# Fitting a minibinder to the loops and helix of a Paenibacillus ATP-grasp protein

The surface covered by this binder mixed acidic and hydrophobic side chains. It belonged to an ATP-grasp domain-containing protein from Paenibacillus, where loops presented a proline, a leucine and a methionine among several aspartates, beside a helix carrying more nonpolar residues and another aspartate. Nothing was measured at the bench: the structures and binding outcomes here are all computed predictions.

Target sequence: MHLLFCSDPLDSKSVDMDYREEYEVACSLGFDTGLVNFDHIIQDELAGAAPFIVPKRIREHIAKRGNEHVNALYRGWMLSPKAYEAWTALLETHRIRMLTSAKSYRNCHYFPDSYPIIQEFTPRSVCLERNQLTTEYIQEAAKSFGASALMVKDFVKSRKHDWLEACYIPDASDQEHVERVVRRFVELQGAEMNGGIVLREFVNLEFLTNHPKSGMPLSKEYRIFFMFGEPIFMVNYWDEVAYEEVRSDLEDFIKIAAQVRSPFFTMDIARTQAGQWIIIELGDGQVSGLPEHTDLEAFYTSLKNAVVNRGLW

Starting binder sequence: GPSIPKLKELYDQLMRMLENGEPLEKLREKYQEVIDEGKKVAAVYPWFKRSVAVAEEGLREINKELDYLNQ

Co-folded model of the target and the binder:
């Protein structure tokens, strides 16, 4: 089992500094590793890119072992579904099989693809493709919410730091305000916008604390990593709650997780002010971040155990 | 505009100059070129931000050494 990490953007022989601790822990636990150059992966065309995005060390390993396929996972910067698809197709031609298929990656990385699975437990949402960002389509989408408050995001990210300008809409019936916020969000995202737009019913989350640097209010939220349909690790962003303390409240979410068509994904959950747990979104486990104080040895031990138990080590 | 190939070339030049033990004043100038282009690149491509920060730290160390030698 191989883990693919991004190389330092300026030094292809070193791991990206933002992933150095993860890389070191993974190596100490016996994972085989390879480095890939992120800026070559995200190019529109991958002609000639193989030396930078198909690790030589792994190709040599495969050659020594009779050209057997190897299984791989990635831990690195977010990729568009298109870039992930092209990269994993290239890896396959070199006998490197990403456990997460391009379809599975998109199913969790893009909100509209995951919404049908989680919709019973997530705030009501309407999605607009990039070519549907006309006044008429925006107004029609907003009508389905009545006078509810909304949030705007692209298929992956919101702009919570631009709360009033590009994120929060207090009254969906104010059509001019809805369009103003949506168009400002699109303008601010620019070329970085992920797919199209999501209008999502706003839900008040249970307040936890203020961010120590920005002062932004933080909610009671957790990220649960799943491998082969089972929870393997829970990330506590700002408090310390053991998974076992909340497990009984999450039985329906665990059942939904077993239906998700991905071997490695995250579920972001939050508690509302009314005390109800909701699913915020799914994410792909390869590109879902870990906070600065995460017990990385526990994380990678759990991942290793899941891989070993599946017979994929 | 920002150029990843230009940044990589500037960085490679800096690394060769460091390896060769070039004079501190020349290293300072090359560090500045790397940082100037790096900031343009990192504004569009965020995965370069840490690399720019490390280069800025390196420039600060060069400046401290130059200040010490001029006392």
């Amino acid at each position: 089992m191989h883990l693919l990490f991004c190389s330092d953007p300026l030094d292809s022989k070193s791991v990206d500094m933002d992933y150095r601790e993860e890389y070191e822990v993974a190596c100490s636990l016996g994972f085989d590793t390879g480095l890939v150059n992120f800026d070559h992966i995200i190019q529109d065309e991958l002609a000639g890119a193989a030396p930078f995005i198909v690790p030589k060390r792994i190709r040599e390993h495969i050659a020594k072992r009779g050209n057997e396929h190897v299984n791989a996972l990635y831990r690195g910067w977010m990729l568009s579904p298109k870039a992930y698809e092209a990269w994993t197709a290239l890896l396959e031609t070199h006998r490197i099989r990403m456990l997460t298929s391009a379809k599975s990656y998109r199913n969790c990385h893009y909100f509209p693809d995951s919404y049908p699975i989680i919709q019973e437990f997530t705030p009501r949402s309407v999605c607009l493709e990039r070519n549907q960002l006309t006044t008429e389509y925006i107004q029609e989408a907003a009508k389905s919410f009545g006078a509810s408050a909304l949030m705007v995001k692209d298929f992956v990210k919101s702009r919570k730091h631009d709360w009033l300008e590009a994120c929060y809409i207090p009254d969906a019936s104010d059509q001019e305000h809805v369009e103003r916020v949506v168009r400002r969000f699109v303008e601010l995202q620019g070329a970085e916008m992920n797919g199209g737009i999501v209008l999502r019913e706003f839900v008040n989350l249970e307040f936890l604390t203020n961010h120590p640097k920005s002062g932004m209010p933080l909610s009671k939220e957790y990220r649960i990593f799943f491998m082969f349909g089972e929870p393997i690790f829970m990330v506590n962003y700002w408090d310390e709650v053991a998974y076992e303390e909340v497990r009984s409240d999450l039985e329906d979410f665990i059942k939904i997780a077993a239906q998700v068509r991905s071997p490695f994904f995250t579920m972001d959950i939050a508690r509302t002010q009314a005390g109800q747990w909701i699913i915020i979104e799914l994410g792909d486990g390869q590109v879902s971040g870990l906070p600065e104080h995460t017990d990385l040895e526990a994380f990678y031990t759990s991942l290793k155990n899941a891989v070993v138990n599946r017979g994929l080590w | 505009g920002p150029s990843i190939p230009k940044l990589k070339e500037l960085y490679d030049q800096l690394m060769r100059m460091l390896e060769n033990g070039e004079p501190l004043e020349k290293l300072r100038e090359k560090y500045q070129e790397v940082i100037d282009e790096g900031k343009k690149v990192a504004a569009v491509y965020p995965w370069f931000k840490r690399s720019v920060a490390v280069a800025e730290e390196g420039l600060r160390e060069i400046n401290k050494e130059l200040d010490y030698l001029n006392q």

The 71-residue minibinder met the target with its first and third helices. On helix 1, L7 and Y11 rested against target L10, while K8 formed a salt bridge with target D39. On helix 3, W47 lay against target F38, I42 and W77, F48 covered target P9 and L10, and S51 also touched target L10. Binder R50 and V54 both contacted target M17, and the arginine paired with target D18.

## The target's loops and helical aspartate

In this binder, F48D/R50E/V54I was predicted to reduce binding greatly, and no reliable pose emerged. The changes removed the ring over target P9 and L10, reversed the charge facing target D18, and enlarged the side chain beside target M17. Adding acids against an acidic surface was a plausible cause, though the effects could not be separated. The starting sequence remained the best design so far.

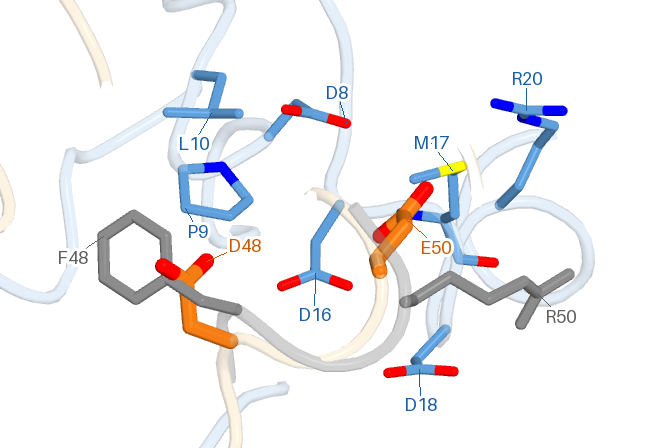
R50E and F48D laid onto the earlier pose near target P9, L10, M17 and D18, with old side chains in gray, new ones in orange and target residues in blue. These views use one predicted model apiece and draw its polar contacts as dashes; the text counts only contacts that most of the models share.

The K8I variant was modelled as associating far less readily than the starting design. Lysine had paired with target D39, whereas the isoleucine variant could not be placed with confidence. A branched hydrocarbon offers nothing to a carboxylate, which suggested that the charge pair mattered.

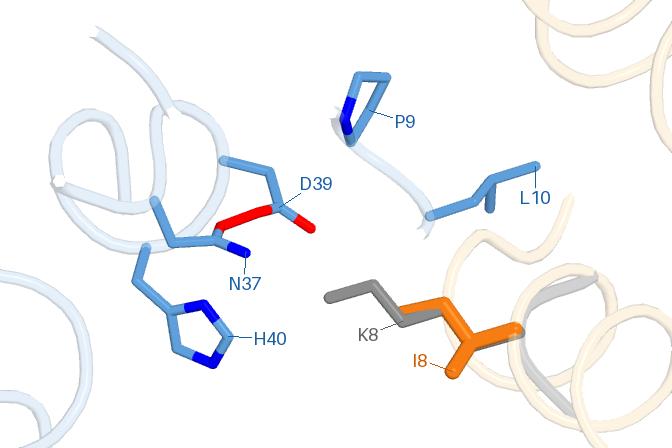
K8I laid onto the earlier pose, near target P9, L10 and D39.

F48N/R50H/S51I was compared with the starting design, and its predicted binding was much worse. Its position on the target was uncertain. Asparagine lacked the broad face that binder F48 had laid on target P9 and L10, histidine was unlikely to keep the salt bridge to target D18, and isoleucine added bulk beside target L10. Any of these could have contributed.

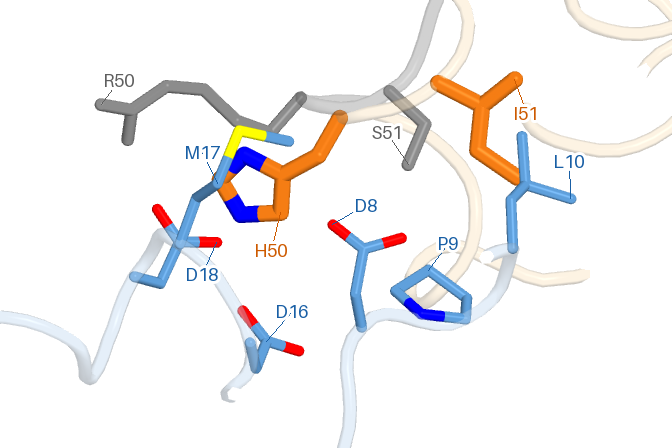
R50H and S51I overlaid on the earlier pose, with target D8, L10, M17 and D18.

The computed outcome for Y11I/F48N/S51Y, again relative to the start, was a large loss. All the replaced residues had touched target L10, and the new combination gave no dependable pose. Removing rings at binder positions 11 and 48 while adding one at 51 probably spoiled the fit around that leucine.

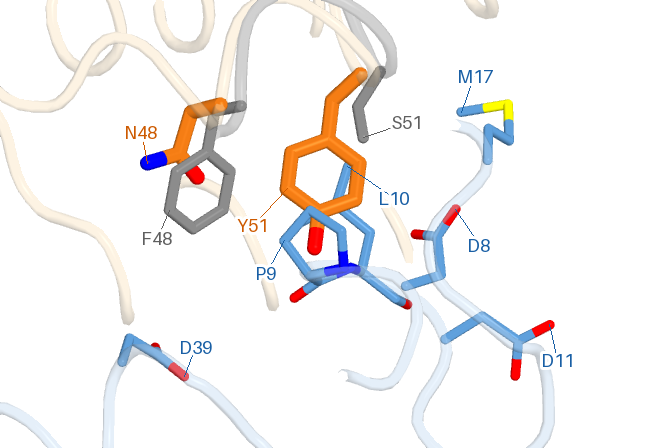
S51Y and F48N overlaid on the earlier pose, near target D8, P9 and L10.

S51L alone brought a large drop in predicted affinity. The binder's small serine had sat against target L10, but with leucine there was no convincing arrangement of the complex. Pairing leucines sounds attractive, yet this position may have lacked the room or needed the hydroxyl.

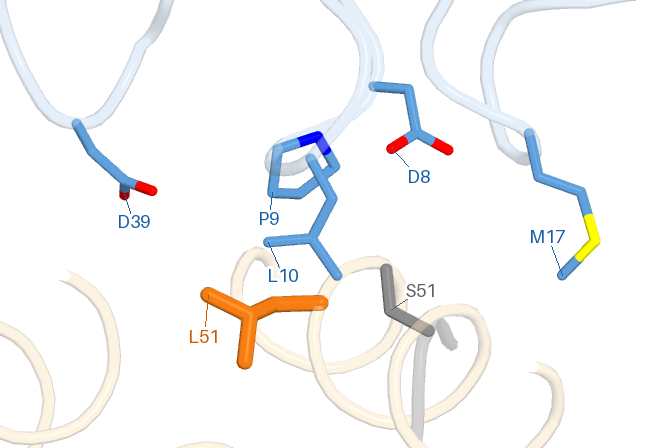
S51L beside target D8, P9, L10 and M17.

Y11H/F48M/R50E was expected to weaken binding sharply, and left the pose unresolved. It altered the binder's aromatic contacts with target L10 and put glutamate where arginine had paired with target D18. Charge repulsion was a reasonable suspect, but this design did not isolate it.

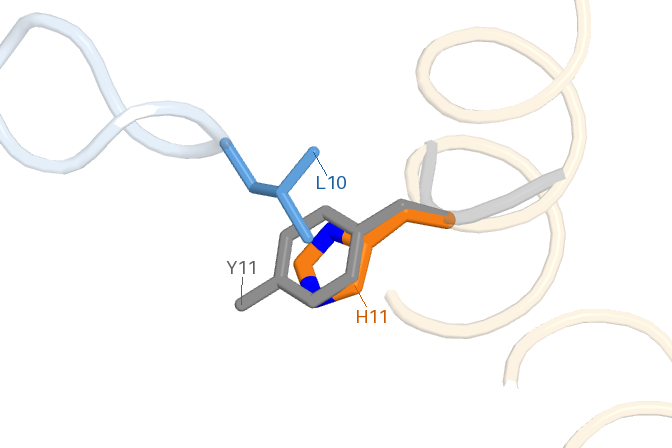
Y11H laid onto the earlier pose beside target L10.

The K8R variant was predicted to associate about as readily as the starting design. Arginine kept the salt bridge to target D39 and added a hydrogen bond to the backbone of target P9, with no evident benefit. Taken with K8I, this suggested that a long, positively charged side chain was what counted. The change was not carried forward.

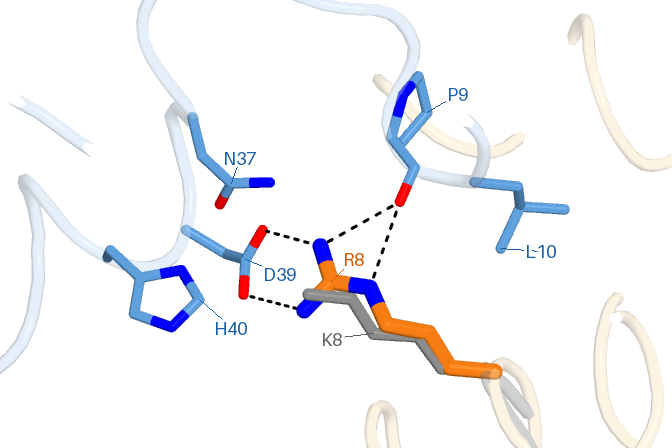
K8R with target P9, L10, N37, D39 and H40.

## Around the target's leucine and methionine

Set against the starting design, Y11K had far worse predicted binding. Tyrosine had leaned on target L10, and the lysine variant had no trustworthy pose. A positive charge was apparently not useful everywhere on this acidic target, and a flexible chain may have been a poor substitute for a flat ring against leucine.

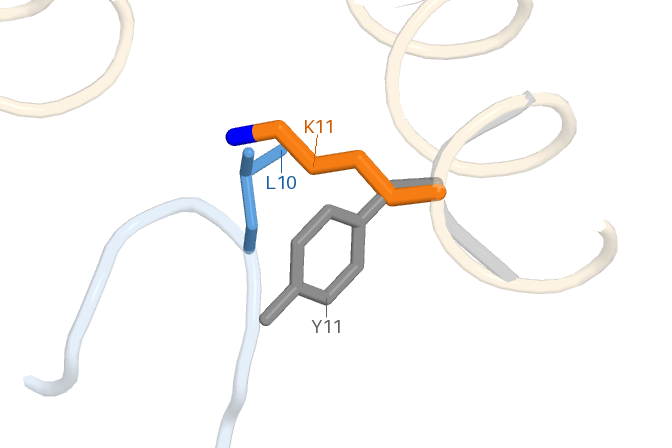
Y11K overlaid on the earlier pose next to target L10.

For S51G, the modelled result was a large loss relative to the start. Glycine removed the side chain that had touched target L10, and the binder's placement became uncertain. Glycine also tends to loosen helices. Since leucine had fared badly too, the position seemed to favor a small side chain, perhaps specifically a polar one.

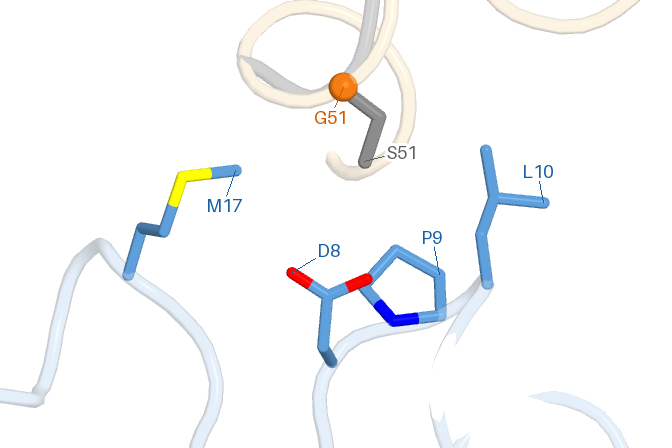
S51G laid onto the earlier pose, near target D8, P9, L10 and M17.

F48M on its own produced a steep fall in computed affinity, with no reliable pose to inspect. Methionine preserved hydrophobic character, so the contact with target P9 and L10 probably depended on phenylalanine's shape. Aromatic faces often stack well against proline. This change could also have been enough to account for the loss with Y11H/F48M/R50E.

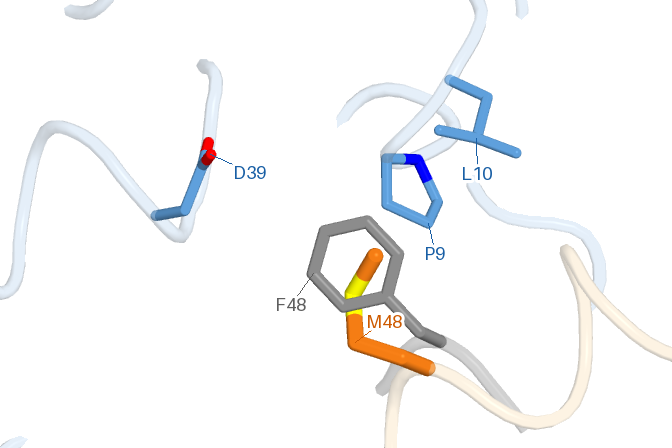
F48M overlaid on the earlier pose, with target P9, L10 and D39.

R50M/S51P/V54I was predicted to reduce binding, and its contacts could not be assigned confidently. Methionine could not reproduce the salt bridge to target D18, proline risked distorting binder helix 3 beside target L10, and isoleucine added bulk near target M17. The contacts did not explain why this loss was milder than those from changing binder S51 alone.

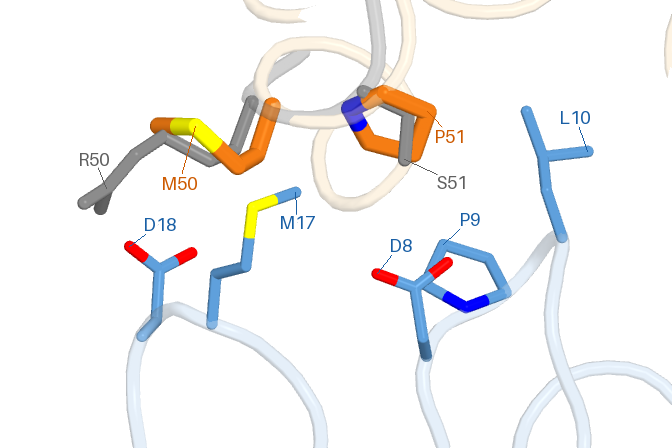
R50M and S51P laid onto the earlier pose, near target L10, M17 and D18.

The Y11T/W47M/R50M variant was expected to associate much less readily than the start. It gave up the ring against target L10, the broad indole across target F38, I42 and W77, and the charge facing target D18. No clear pose remained, and the loss could not be pinned on any single change.

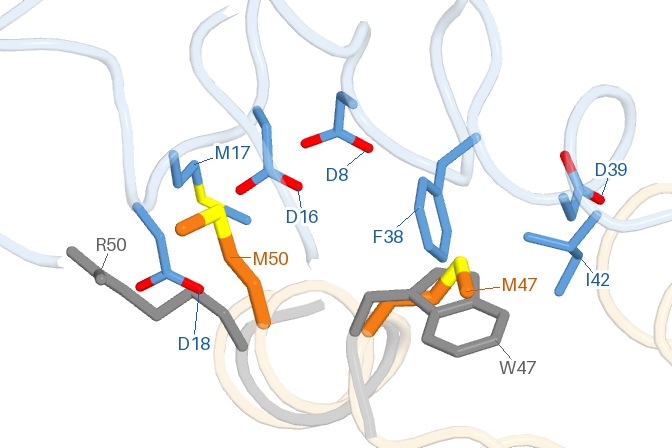
W47M and R50M overlaid on the earlier pose, with target M17, D18, F38 and I42.

R50V was weighed against the starting design, and its computed binding was far worse. Arginine had lain along target M17 and reached target D18, while the valine variant found no well-defined placement. Valine has no polar group for an aspartate and is a relatively poor helix former, either of which might have mattered.

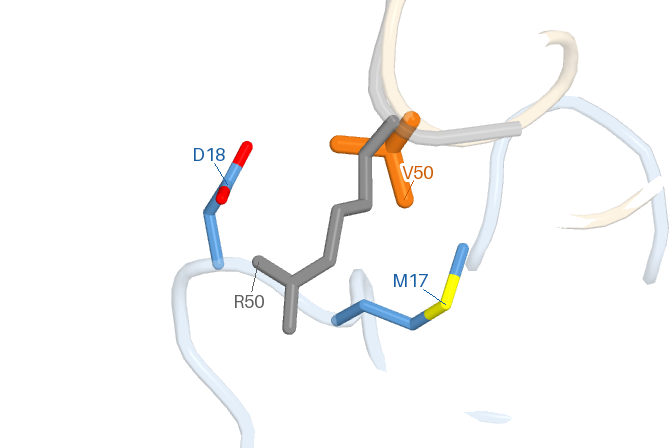
R50V laid onto the earlier pose beside target M17 and D18.

The predicted outcome for R50N, with the start still the point of comparison, was a large gain. Asparagine gave up the salt bridge but hydrogen-bonded to target D16 and D18, while nestling against target D16 and M17. Contacts appeared elsewhere as well: binder W47 hydrogen-bonded to target D39, binder F48 touched that same aspartate, and binder S51 hydrogen-bonded to target D8.

A short amide may have let helix 3 settle more snugly while still satisfying the acidic loop, something valine could not do. R50N was carried forward in the new best design so far.

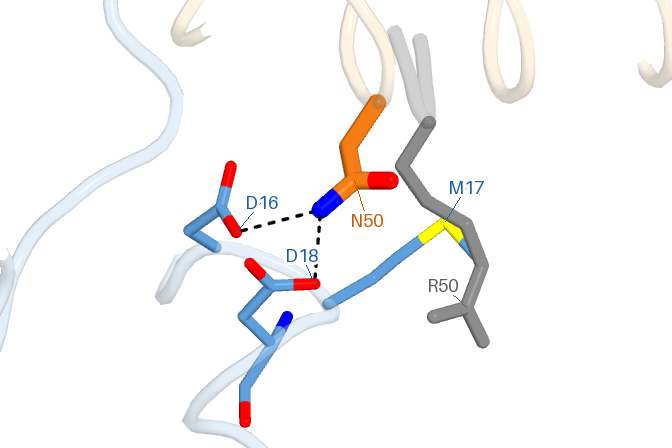
R50N with target D16, M17 and D18.

## Along the binder's helices and the acidic rim

E29D/A55R/L66I, added to the R50N design, gave essentially no change in predicted affinity. Binder positions 29 and 66 made no lasting contact with the target before or after. Neither had binder A55, but arginine there formed a salt bridge with target D8 and lay against target L10.

Binder S51 also gained contact with target P9, while binder W47 lost its contact with that proline and binder F48 parted from target L10. These gains and losses may have cancelled out. The changes were not kept.

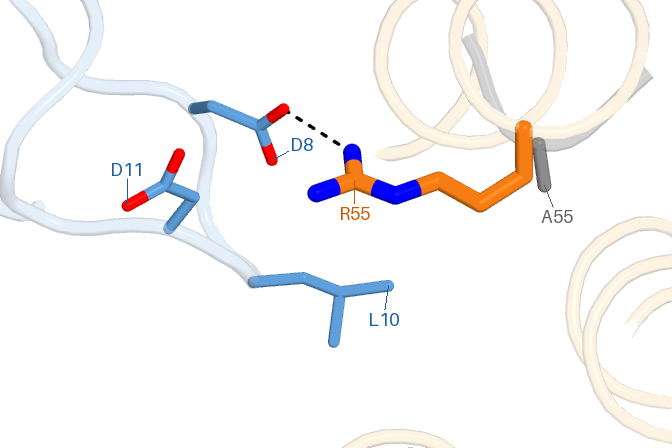
A55R near target D8, L10 and D11.

In the R50N binder, N50R/S51A/A53E was predicted to reduce binding greatly. The restored arginine touched target M17 but did not replace the hydrogen bonds to target D16 and D18. Alanine at binder position 51 kept contact with target L10 and lost the hydrogen bond to target D8. Binder A53 had only grazed target M17, and glutamate there found no steady partner.

Target D39 also lost its hydrogen bond from binder W47 and its contact with binder F48. The network that had arrived with R50N was thus undone, a likely reason for the result, although the individual changes were not separated. R50N remained the best design so far.

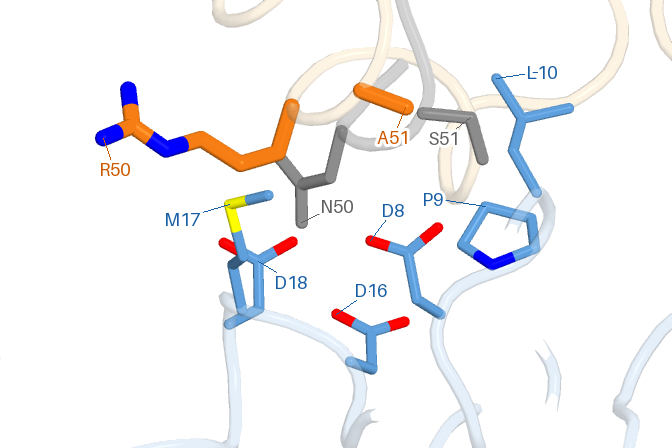
N50R and S51A among target D8, L10, D16, M17 and D18.

The L7V/Y11H/A55R variant was modelled as associating more readily than the R50N design. The binder's smaller valine and histidine both maintained contact with target L10, and R55 again touched that leucine and paired with target D8. Binder I4 gained contact with target D39, and binder S51 with target P9. In exchange, target D39 lost the hydrogen bond from binder W47 and the contact with binder F48.

A55R had brought no net gain in its earlier combination, so trimming the helix 1 side chains may have helped the binder accommodate it around target L10. No variant isolated that effect. Histidine, unlike lysine, also preserved a flat ring at binder position 11. All three changes were kept.

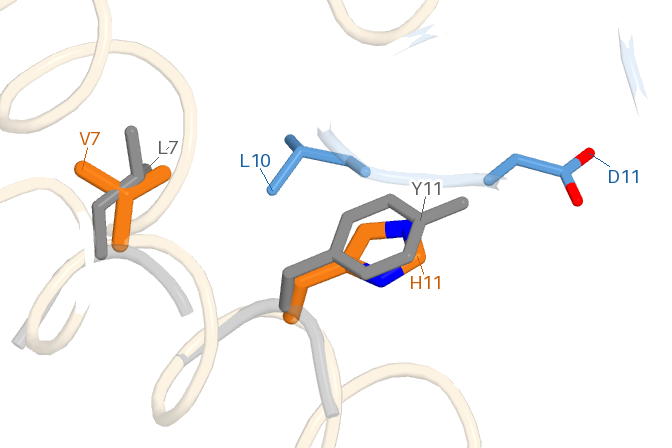
Y11H and L7V beside target L10 and D11.

## The interface as a whole

The best design overall was L7V/Y11H/R50N/A55R, with far better predicted binding than the start and a confidently modelled interface. That interface also included a salt bridge from the unchanged binder K49 to target D18.

Final binder sequence: GPSIPKVKELHDQLMRMLENGEPLEKLREKYQEVIDEGKKVAAVYPWFKNSVAVREEGLREINKELDYLNQ

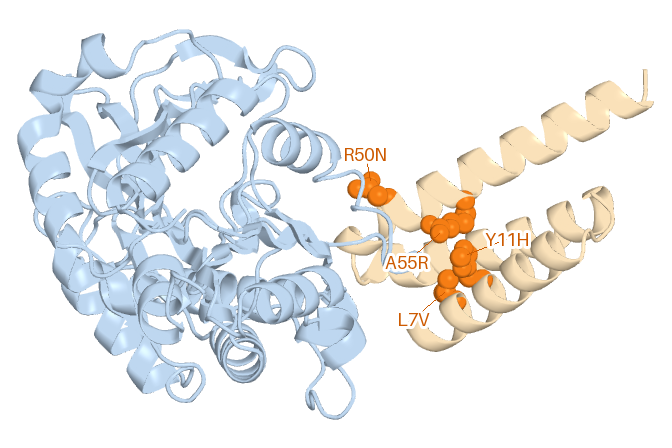
The whole final complex, with the target in pale blue, the binder in pale orange and side chains that differ from the start as orange spheres.

The predictions favored a binder that enclosed target P9 and L10 and offered polar partners to the surrounding aspartates. On binder helix 3, the clearest gain came from asparagine at 50, hydrogen-bonding to target D16 and D18. Phenylalanine was preferred at binder position 48, and a small, hydrogen-bonding serine at 51. Binder W47 covered the patch around target F38, and binder V54 met target M17, though neither was changed alone. On binder helix 1, position 8 suited lysine or arginine opposite target D39, and position 11 appeared to suit a ring. Binder V7, H11 and R55 were favored as a set.

The predictions argued against removing the binder's positive charge at 8, replacing its rings at 11 or 48 with flexible chains, putting leucine or glycine at 51, or using valine at 50. Designs that added acids to helix 3 near the target's aspartates also fared poorly, although those always came with other changes.